# Fitting a minibinder to a bacterial PepSY domain-containing protein

The surface we are looking at is a patch of beta strands, flanked by loops, on a bacterial PepSY domain-containing protein. A 65-residue minibinder covers it with two helices. Every structure and every change in binding here is computed by a predictive model, not measured.

Target sequence: MRKRKACMGRIGIRLACALALAAGLAVTPAYAAGWSQEGDVWYYYDEYGEQKSGWVQAAEDGLWYYLDSETKRWVRRPALDTEAAVRLMENAVKKLGYYQNEEQPVEIREDWRDERTVYMSVRMVTGPNSDTRLNDYEVNRRTGAVKAAVGESFNLYD

Starting binder sequence: SDSIEALRLRQLIFRLYQNGIISLEEAESFFAEIEENRRASGGGSDEDFDDVLRAVLELAERRRQ

Structure prediction before any mutation:
């Protein structure tokens, strides 16, 4: 995860706004959309100053992160339901440099699952009813370990 | 689930397209040939993609010159 620098945290912004108000200056409070570290946990803020929840694609790196629906905290190891498996696989292939194509992006799909394994494929979508399977992946649901039909093994949580 | 041979050939075609060596239409034609071959063989271990592979490599070689 890419983290915000803490050199201008929420305390610094609020202090600057308080000082401007005390001096009689009209200051629009500034907040930073994006990542904010508060203690040992990370949150992701929208442009309105609200904490985001669910799956978020961060503008900073283009990667997907899960923010807990109740606490809004970043969850490093979310359970691998279908959306989590797809989002984390998208992260992994992007970080590994696989299947990069800006004009014809690949699509990652869950094909099926059992109690231990999520079976996934990567597909090149070439038209509205046309796609081709480029690779198959077996994802261990408990550990995030990935075995590729072609290529190296990796882990969705790394 | 496809054979490893079919997946490797599709990845070669994708890389040639990704690198601008073949067009999208050429890639689609090769993918269709692979699928027709799979259907003809019933998707079993006796799949044979030698003709498609040869055609892909010949086209790629022409584009290098």
């Amino acid at each position: 995860m890419r983290k915000r620098k803490a050199c201008m945290g929420r305390i610094g912004i609020r202090l600057a706004c308080a000082l401007a108000l005390a001096a009689g200056l009209a200051v629009t409070p500034a907040y930073a959309a994006g990542w904010s570290q508060e203690g040992d946990v990370w949150y992701y803020y929208d442009e309105y100053g609200e904490q985001k929840s669910g799956w978020v694609q961060a503008a900073e790196d283009g990667l997907w992160y899960y923010l807990d629906s109740e606490t809004k905290r970043w969850v490093r190891r979310p359970a691998l339901d279908t959306e989590a498996a797809v989002r984390l696989m998208e992260n992994a292939v992007k970080k590994l440099g696989y299947y990069q194509n800006e004009e014809q992006p690949v699509e990652i799909r869950e094909d099926w699952r059992d109690e231990r394994t999520v079976y996934m494929s990567v597909r090149m979508v070439t038209g509205p009813n046309s796609d081709t399977r480029l690779n198959d992946y077996e994802v261990n649901r408990r550990t995030g370990a990935v075995k590729a039909a072609v290529g190296e093994s990796f882990n969705l949580y790394d | 689930s496809d054979s490893i041979e079919a997946l490797r050939l599709r990845q070669l075609i994708f890389r040639l397209y990704q690198n601008g060596i073949i067009s999208l239409e050429e890639a689609e034609s090769f993918f269709a040939e692979i699928e027709e071959n799979r259907r003809a063989s019933g998707g079993g271990s006796d799949e044979d993609f030698d003709d498609v592979l040869r055609a892909v490599l010949e086209l790629a070689e022409r584009r290098r010159q």

On the binder's first helix, L7 lies against target R133, L134, N135 and V150, and F14 against Y99, N101, V106, M124 and L134. On the second, L24 and E28 meet target T126, while F31 rests on M124 and T132.

We compare each mutant with the reference, meaning the best design so far. Mutations are always in the binder.

## 1. R8→M and R10→Q

What R8→M and R10→Q do, basically, is reduce predicted binding sharply. M8 still rests on target V150, as the arginine did. Q10 trades a hydrogen bond to target T132 for packing there and a bond to the R133 backbone. Farther off, the binder's L24 leaves target T126, and its E28 stops hydrogen-bonding to it. Two positive charges go at once, so we cannot assign the loss to either mutation.

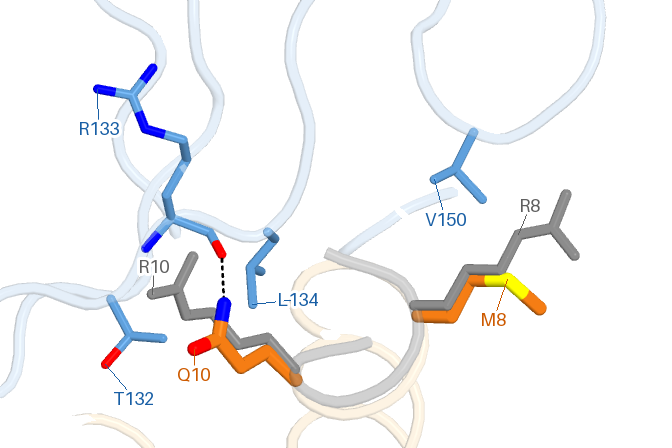
R10→Q and R8→M near target T132, R133, L134 and V150, with old side chains gray, new ones orange and target residues blue. The close-ups each come from a single predicted structure, whose polar contacts are dashed; the text goes by what most predictions agree on, which may be fewer bonds.

## 2. F14→Y

Next we evaluate F14→Y, and this binder is predicted to bind about as strongly as the reference. The ring, on the first helix, keeps target V106, M124 and L134 but loses Y99 and N101. That suggests the hydrophobic partners matter most, and tyrosine serves them equally well. We keep phenylalanine.

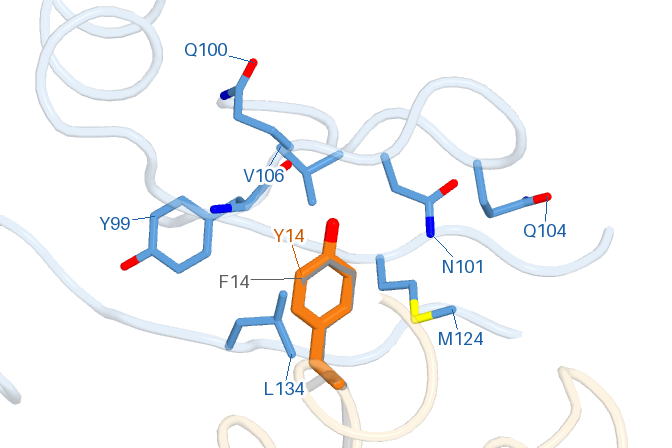
F14→Y with target Y99, Q100, N101, Q104, V106, M124 and L134.

## 3. R8→F

Within the binder, R8→F greatly decreases predicted affinity for the target. Arginine packs against target V150, whereas the rigid ring only grazes it. The binder's L7 also loses V150, and its L24 and E28 lose the same T126 contacts as in the first mutant. Both mutants remove R8, so its charge or long, flexible chain may help seat the binder.

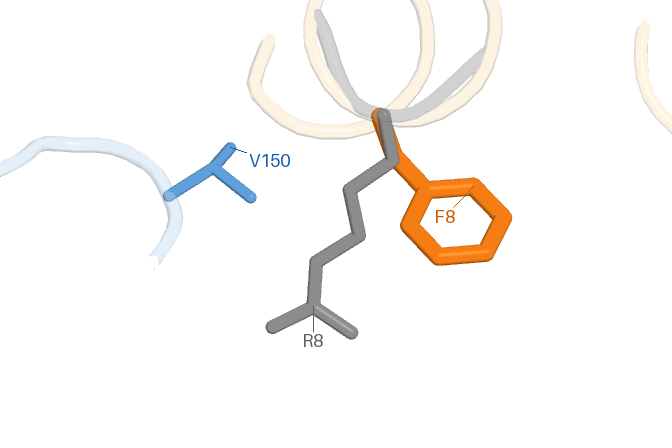
R8→F beside target V150.

## 4. L7→E

In the calculations, L7→E appears to compromise binding severely. Leucine fits against target R133, L134, N135 and V150. With glutamate, the model cannot place the binder reliably, so we have no new contacts to read. The likely problem is putting a charge, which favors water, where a hydrocarbon side chain was packed.

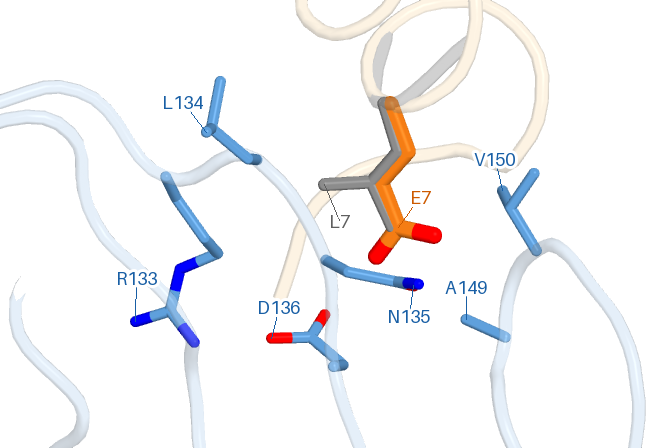
L7→E, laid onto the earlier design's pose, with target R133, L134, N135, D136, A149 and V150.

## 5. F14→L and F31→V

The pair F14→L and F31→V is expected to weaken binding drastically. In the reference, these rings reach target M124 from different helices. With smaller side chains at both positions, no dependable binding pose emerges. Staying hydrophobic is apparently not enough, though we cannot separate the two mutations.

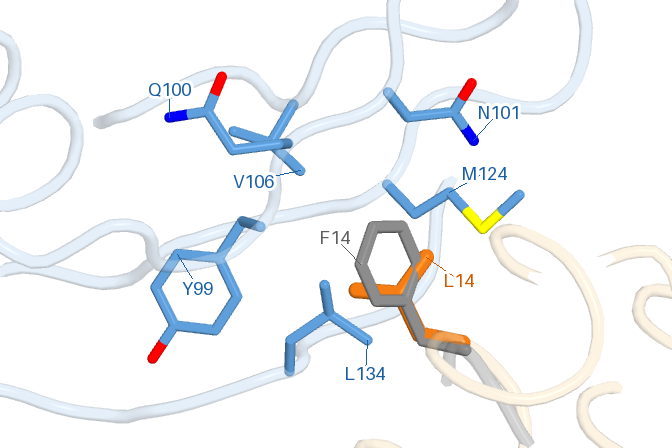
F14→L, laid onto the earlier design's pose, with target Y99, Q100, N101, V106, M124 and L134.

## 6. E28→A

What E28→A does is boost predicted binding. Alanine gives up glutamate's hydrogen bond to target T126 but still packs there. Meanwhile the binder's F31 gains contact with T126, and its Y17 shifts from target Q104 to P105. Perhaps the short, helix-friendly side chain lets the second helix settle more snugly. This mutant becomes our reference.

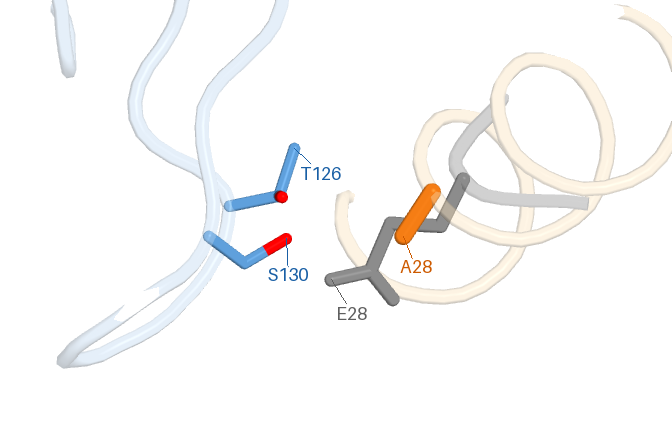
E28→A with target T126 and S130.

## 7. L7→A and R10→H

We evaluate L7→A with R10→H, and the computed binding is weaker than the reference's. The binder adopts a different pose. A7 holds none of leucine's contacts, and H10 bonds to the target's L134 backbone and packs on V150, where arginine bonded to T132. Losing leucine's bulk could let the helix slide, but either mutation may be responsible.

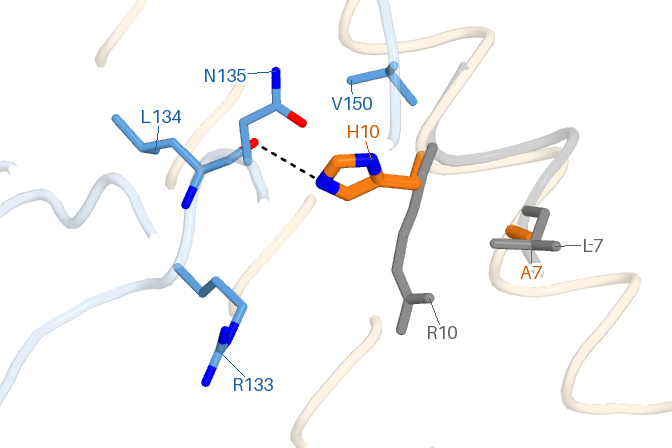
R10→H and L7→A with target R133, L134, N135 and V150, the old binder laid onto the new pose.

## 8. E5→M and A28→D

Together, E5→M and A28→D leave the binder's predicted affinity essentially unaltered. Position 5, on the first helix, has no lasting contact with the target either way. D28 keeps the packing on target T126 and adds hydrogen bonds to T126 and S130. A short acid thus seems tolerable, at least alongside M5, but the pair brings no net gain and we stay with the reference.

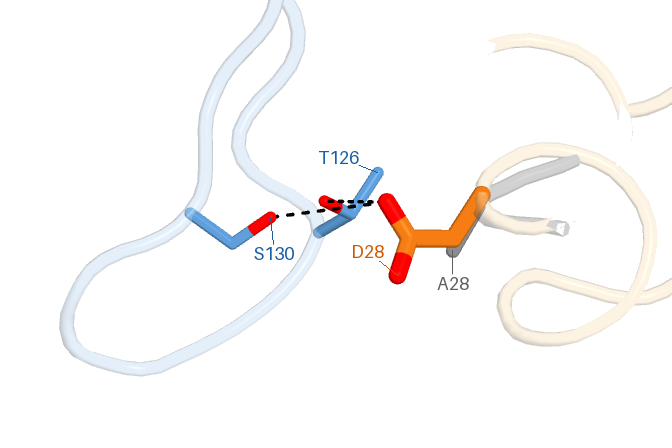
A28→D with target T126 and S130.

## 9. R38→Y

According to the model, R38→Y appears to compromise binding. Neither side chain at this second-helix position engages the target, and the only contact gained is between the binder's Y17 and target Q104. The contacts do not explain the decline.

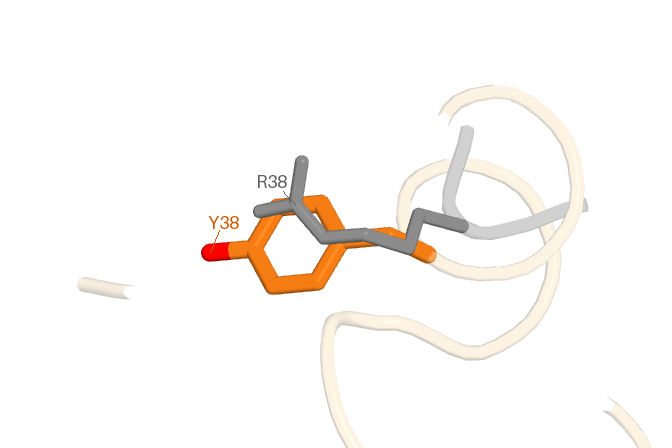
R38→Y, with no target residue close enough to be drawn.

## 10. I4→V and N19→R

The combination of I4→V and N19→R is expected to improve binding. Valine, like isoleucine, only brushes target A149 and V150, and position 19, farther along the first helix, stays clear of the target. Arginine generally suits a helix better than asparagine, but the contacts offer no explanation and neither mutation is tested alone. Both join A28 in the new reference.

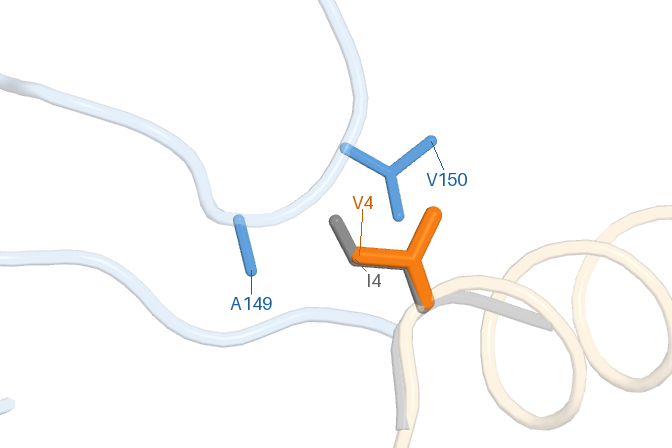
I4→V near target A149 and V150.

## 11. L16→F and F30→L

What L16→F and F30→L do is reduce predicted binding. These positions, one on each helix, have no persistent target contact before or after. Yet the binder's R10 exchanges its hydrogen bond to target T132 for packing there and a bond to the R133 backbone. Altered packing within the binder may be passing through to the interface.

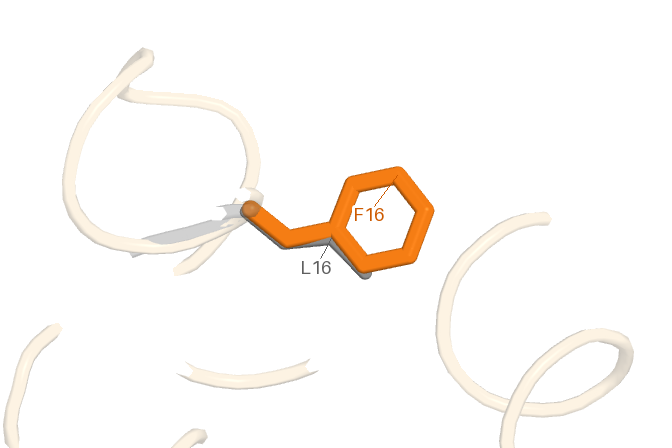
L16→F, with no target residue close enough to be drawn.

## 12. F31→L

We evaluate F31→L, which is predicted to bind far more weakly than the reference. Phenylalanine spans target M124, T126 and T132; leucine reaches only T132. The losses spread across both helices: the binder's L7 leaves target L134, its R10 loses the T132 bond, and its L24 leaves T126. This single mutation suggests that the broad, flat ring steadies the whole interface.

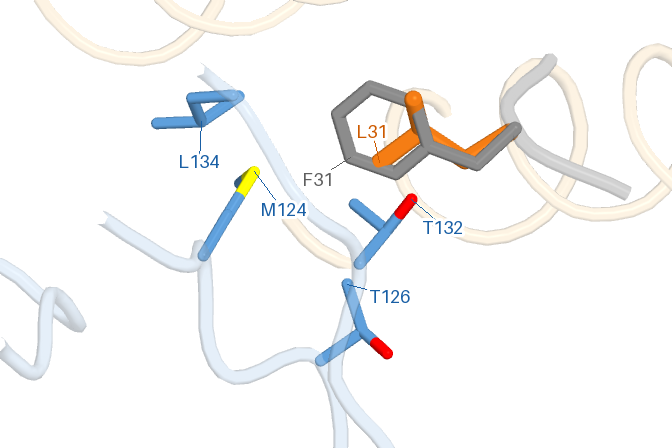
F31→L with target M124, T126, T132 and L134.

## 13. L7→F and L24→Y

Within the binder, L7→F and L24→Y decrease the computed affinity. F7 keeps leucine's partners and adds target D136 and A149. Y24 extends beyond target T126 to P105, M124 and V125, and bonds to the backbone of V125, T126 and G127. So notice that more contact need not mean a better fit. One or both rings may be too bulky for the helices to sit comfortably.

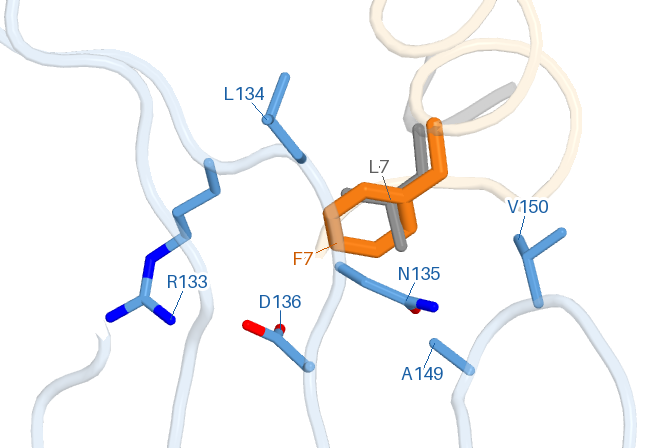
L7→F with target R133, L134, N135, D136, A149 and V150.

## 14. E5→R

In the predictions, E5→R appears to hurt binding. Neither residue holds on to the target, and the binder's Q11 even gains packing on target V150. The contacts give no reason for the loss, though a positive charge near the start of a helix is generally less stabilizing than a negative one.

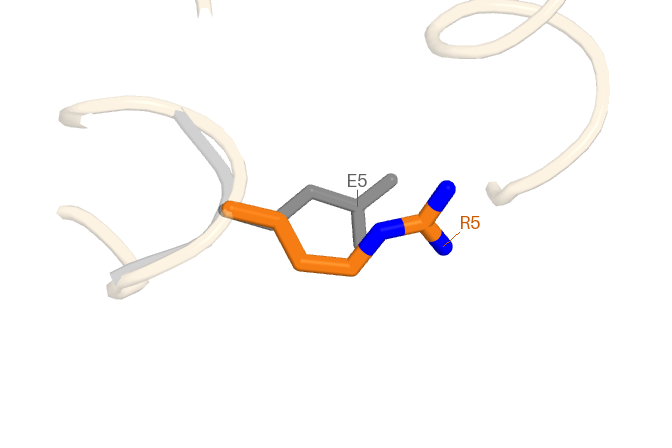
E5→R, with no target residue close enough to be drawn.

## 15. L24→S

L24→S is expected to weaken binding. Leucine rests on target T126, and the small, polar serine loses that contact. The binder's Q18 gains a bond to the target's Q100 backbone, which apparently does not compensate. The second helix probably benefits from nonpolar reach here.

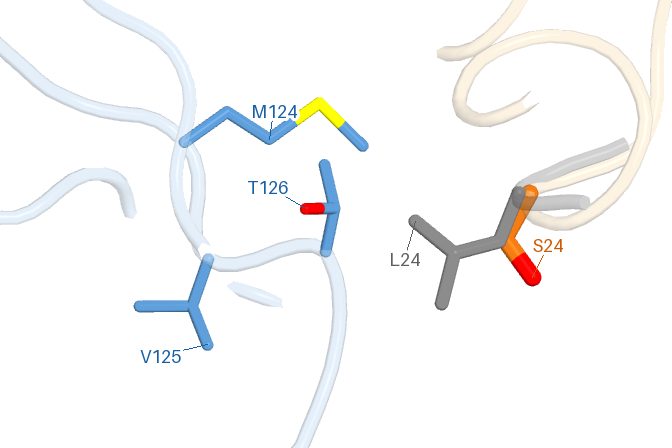
L24→S with target M124, V125 and T126.

## 16. S3→E and G42→R

What S3→E and G42→R do, in the model, is reduce binding. Both lie in binder loops and make no sustained contact with the target, before or after. Serine can cap a helix and glycine eases a turn, so the fold might be affected, but the contacts leave this result unexplained.

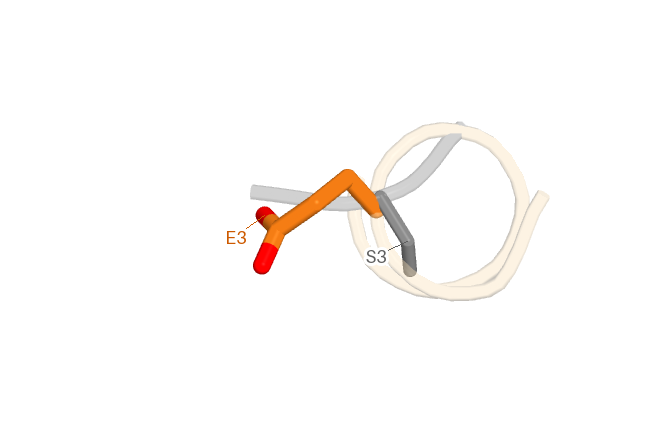
S3→E, with no target residue close enough to be drawn.

## 17. A28→N

We evaluate A28→N, and its predicted binding falls below the reference's. Asparagine packs on target T126 and adds a bond to its backbone, but the binder's L24 loses T126 and its Y17 moves from target P105 back to Q104. Glutamate, aspartate and asparagine all form hydrogen bonds here, and none of those designs beats its alanine counterpart. How the neighbors sit may matter more than the bond.

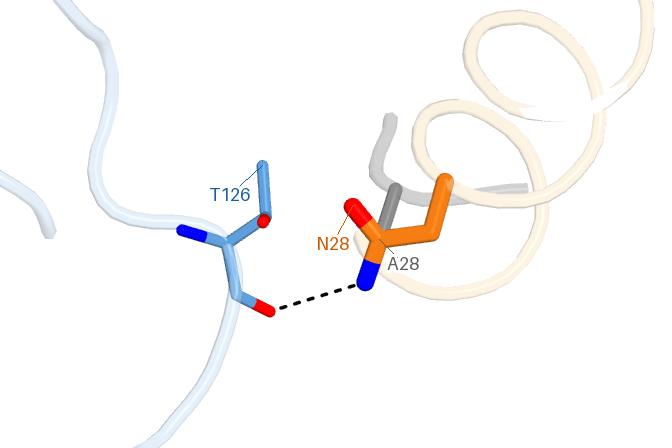
A28→N beside target T126.

## 18. V4→S

Within the binder, V4→S lowers predicted affinity. Serine skims target A149 and V150 just as valine does, so the contacts show no clear cause. Those neighbors are both nonpolar, and even a light touch may favor hydrocarbon over a hydroxyl.

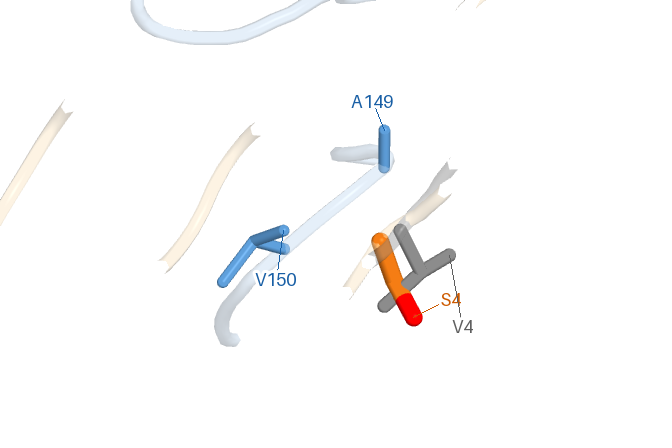
V4→S near target A149 and V150.

## 19. L24→Q

By the model's estimate, L24→Q appears to compromise binding. Glutamine gives up packing on target T126 and hydrogen-bonds to Q104. The binder's Y17 loses target P105 and bonds to N101, and its Q18 bonds to the Q100 backbone. As with serine, new polar contacts seem a poor exchange for leucine's fit.

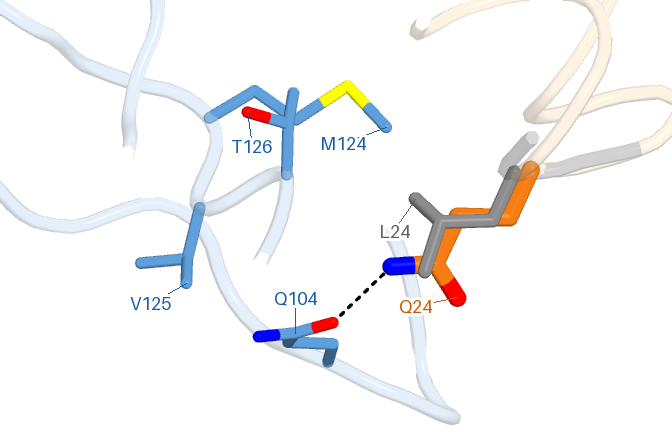
L24→Q with target Q104, M124, V125 and T126.

## What this target wants

The best design is the tenth mutant, carrying E28→A, I4→V and N19→R. It is predicted to bind better than the starting binder, with a confidently modelled interface.

Final binder sequence: SDSVEALRLRQLIFRLYQRGIISLEEAASFFAEIEENRRASGGGSDEDFDDVLRAVLELAERRRQ

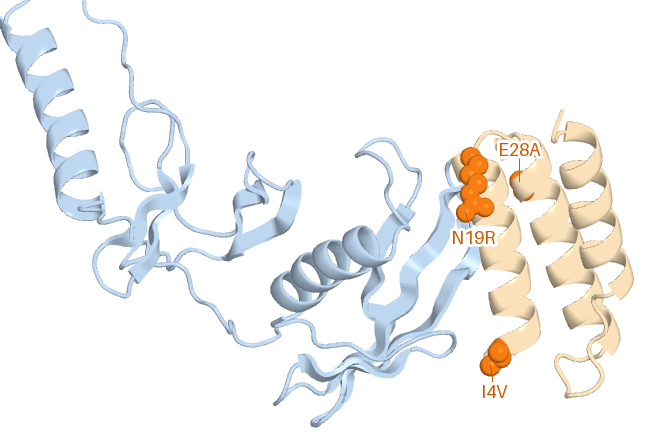
The whole final complex, with the target pale blue, the binder pale orange and side chains that differ from the start as orange spheres.

The predictions favor a hydrophobic center. The binder's F31 supplies a ring across target M124, T126 and T132. Position 14 supplies another against V106, M124 and L134, where phenylalanine and tyrosine do about equally well. Leucine suits position 7, against target R133, L134, N135 and V150, and position 24, against T126. Small nonpolar residues work at the edges, with alanine at 28 and valine at 4.

Around that center, the predictions favor keeping the binder's R8 on target V150 and its R10 bonded to T132, although R10 is never changed alone. The final model also has binder D2 in a salt bridge with target R133, Q11 bonded to Y98 and the L134 backbone, and Q18 bonded to the G97 and Y98 backbone. Those binder positions go untested.

The predictions argue against a negative charge at 7, a smaller side chain at 31, small or flexible polar residues at 24, and enlarging both interface leucines together. They also caution against treating positions outside the interface as free to change, or taking an added hydrogen bond as an improvement when it costs nonpolar packing.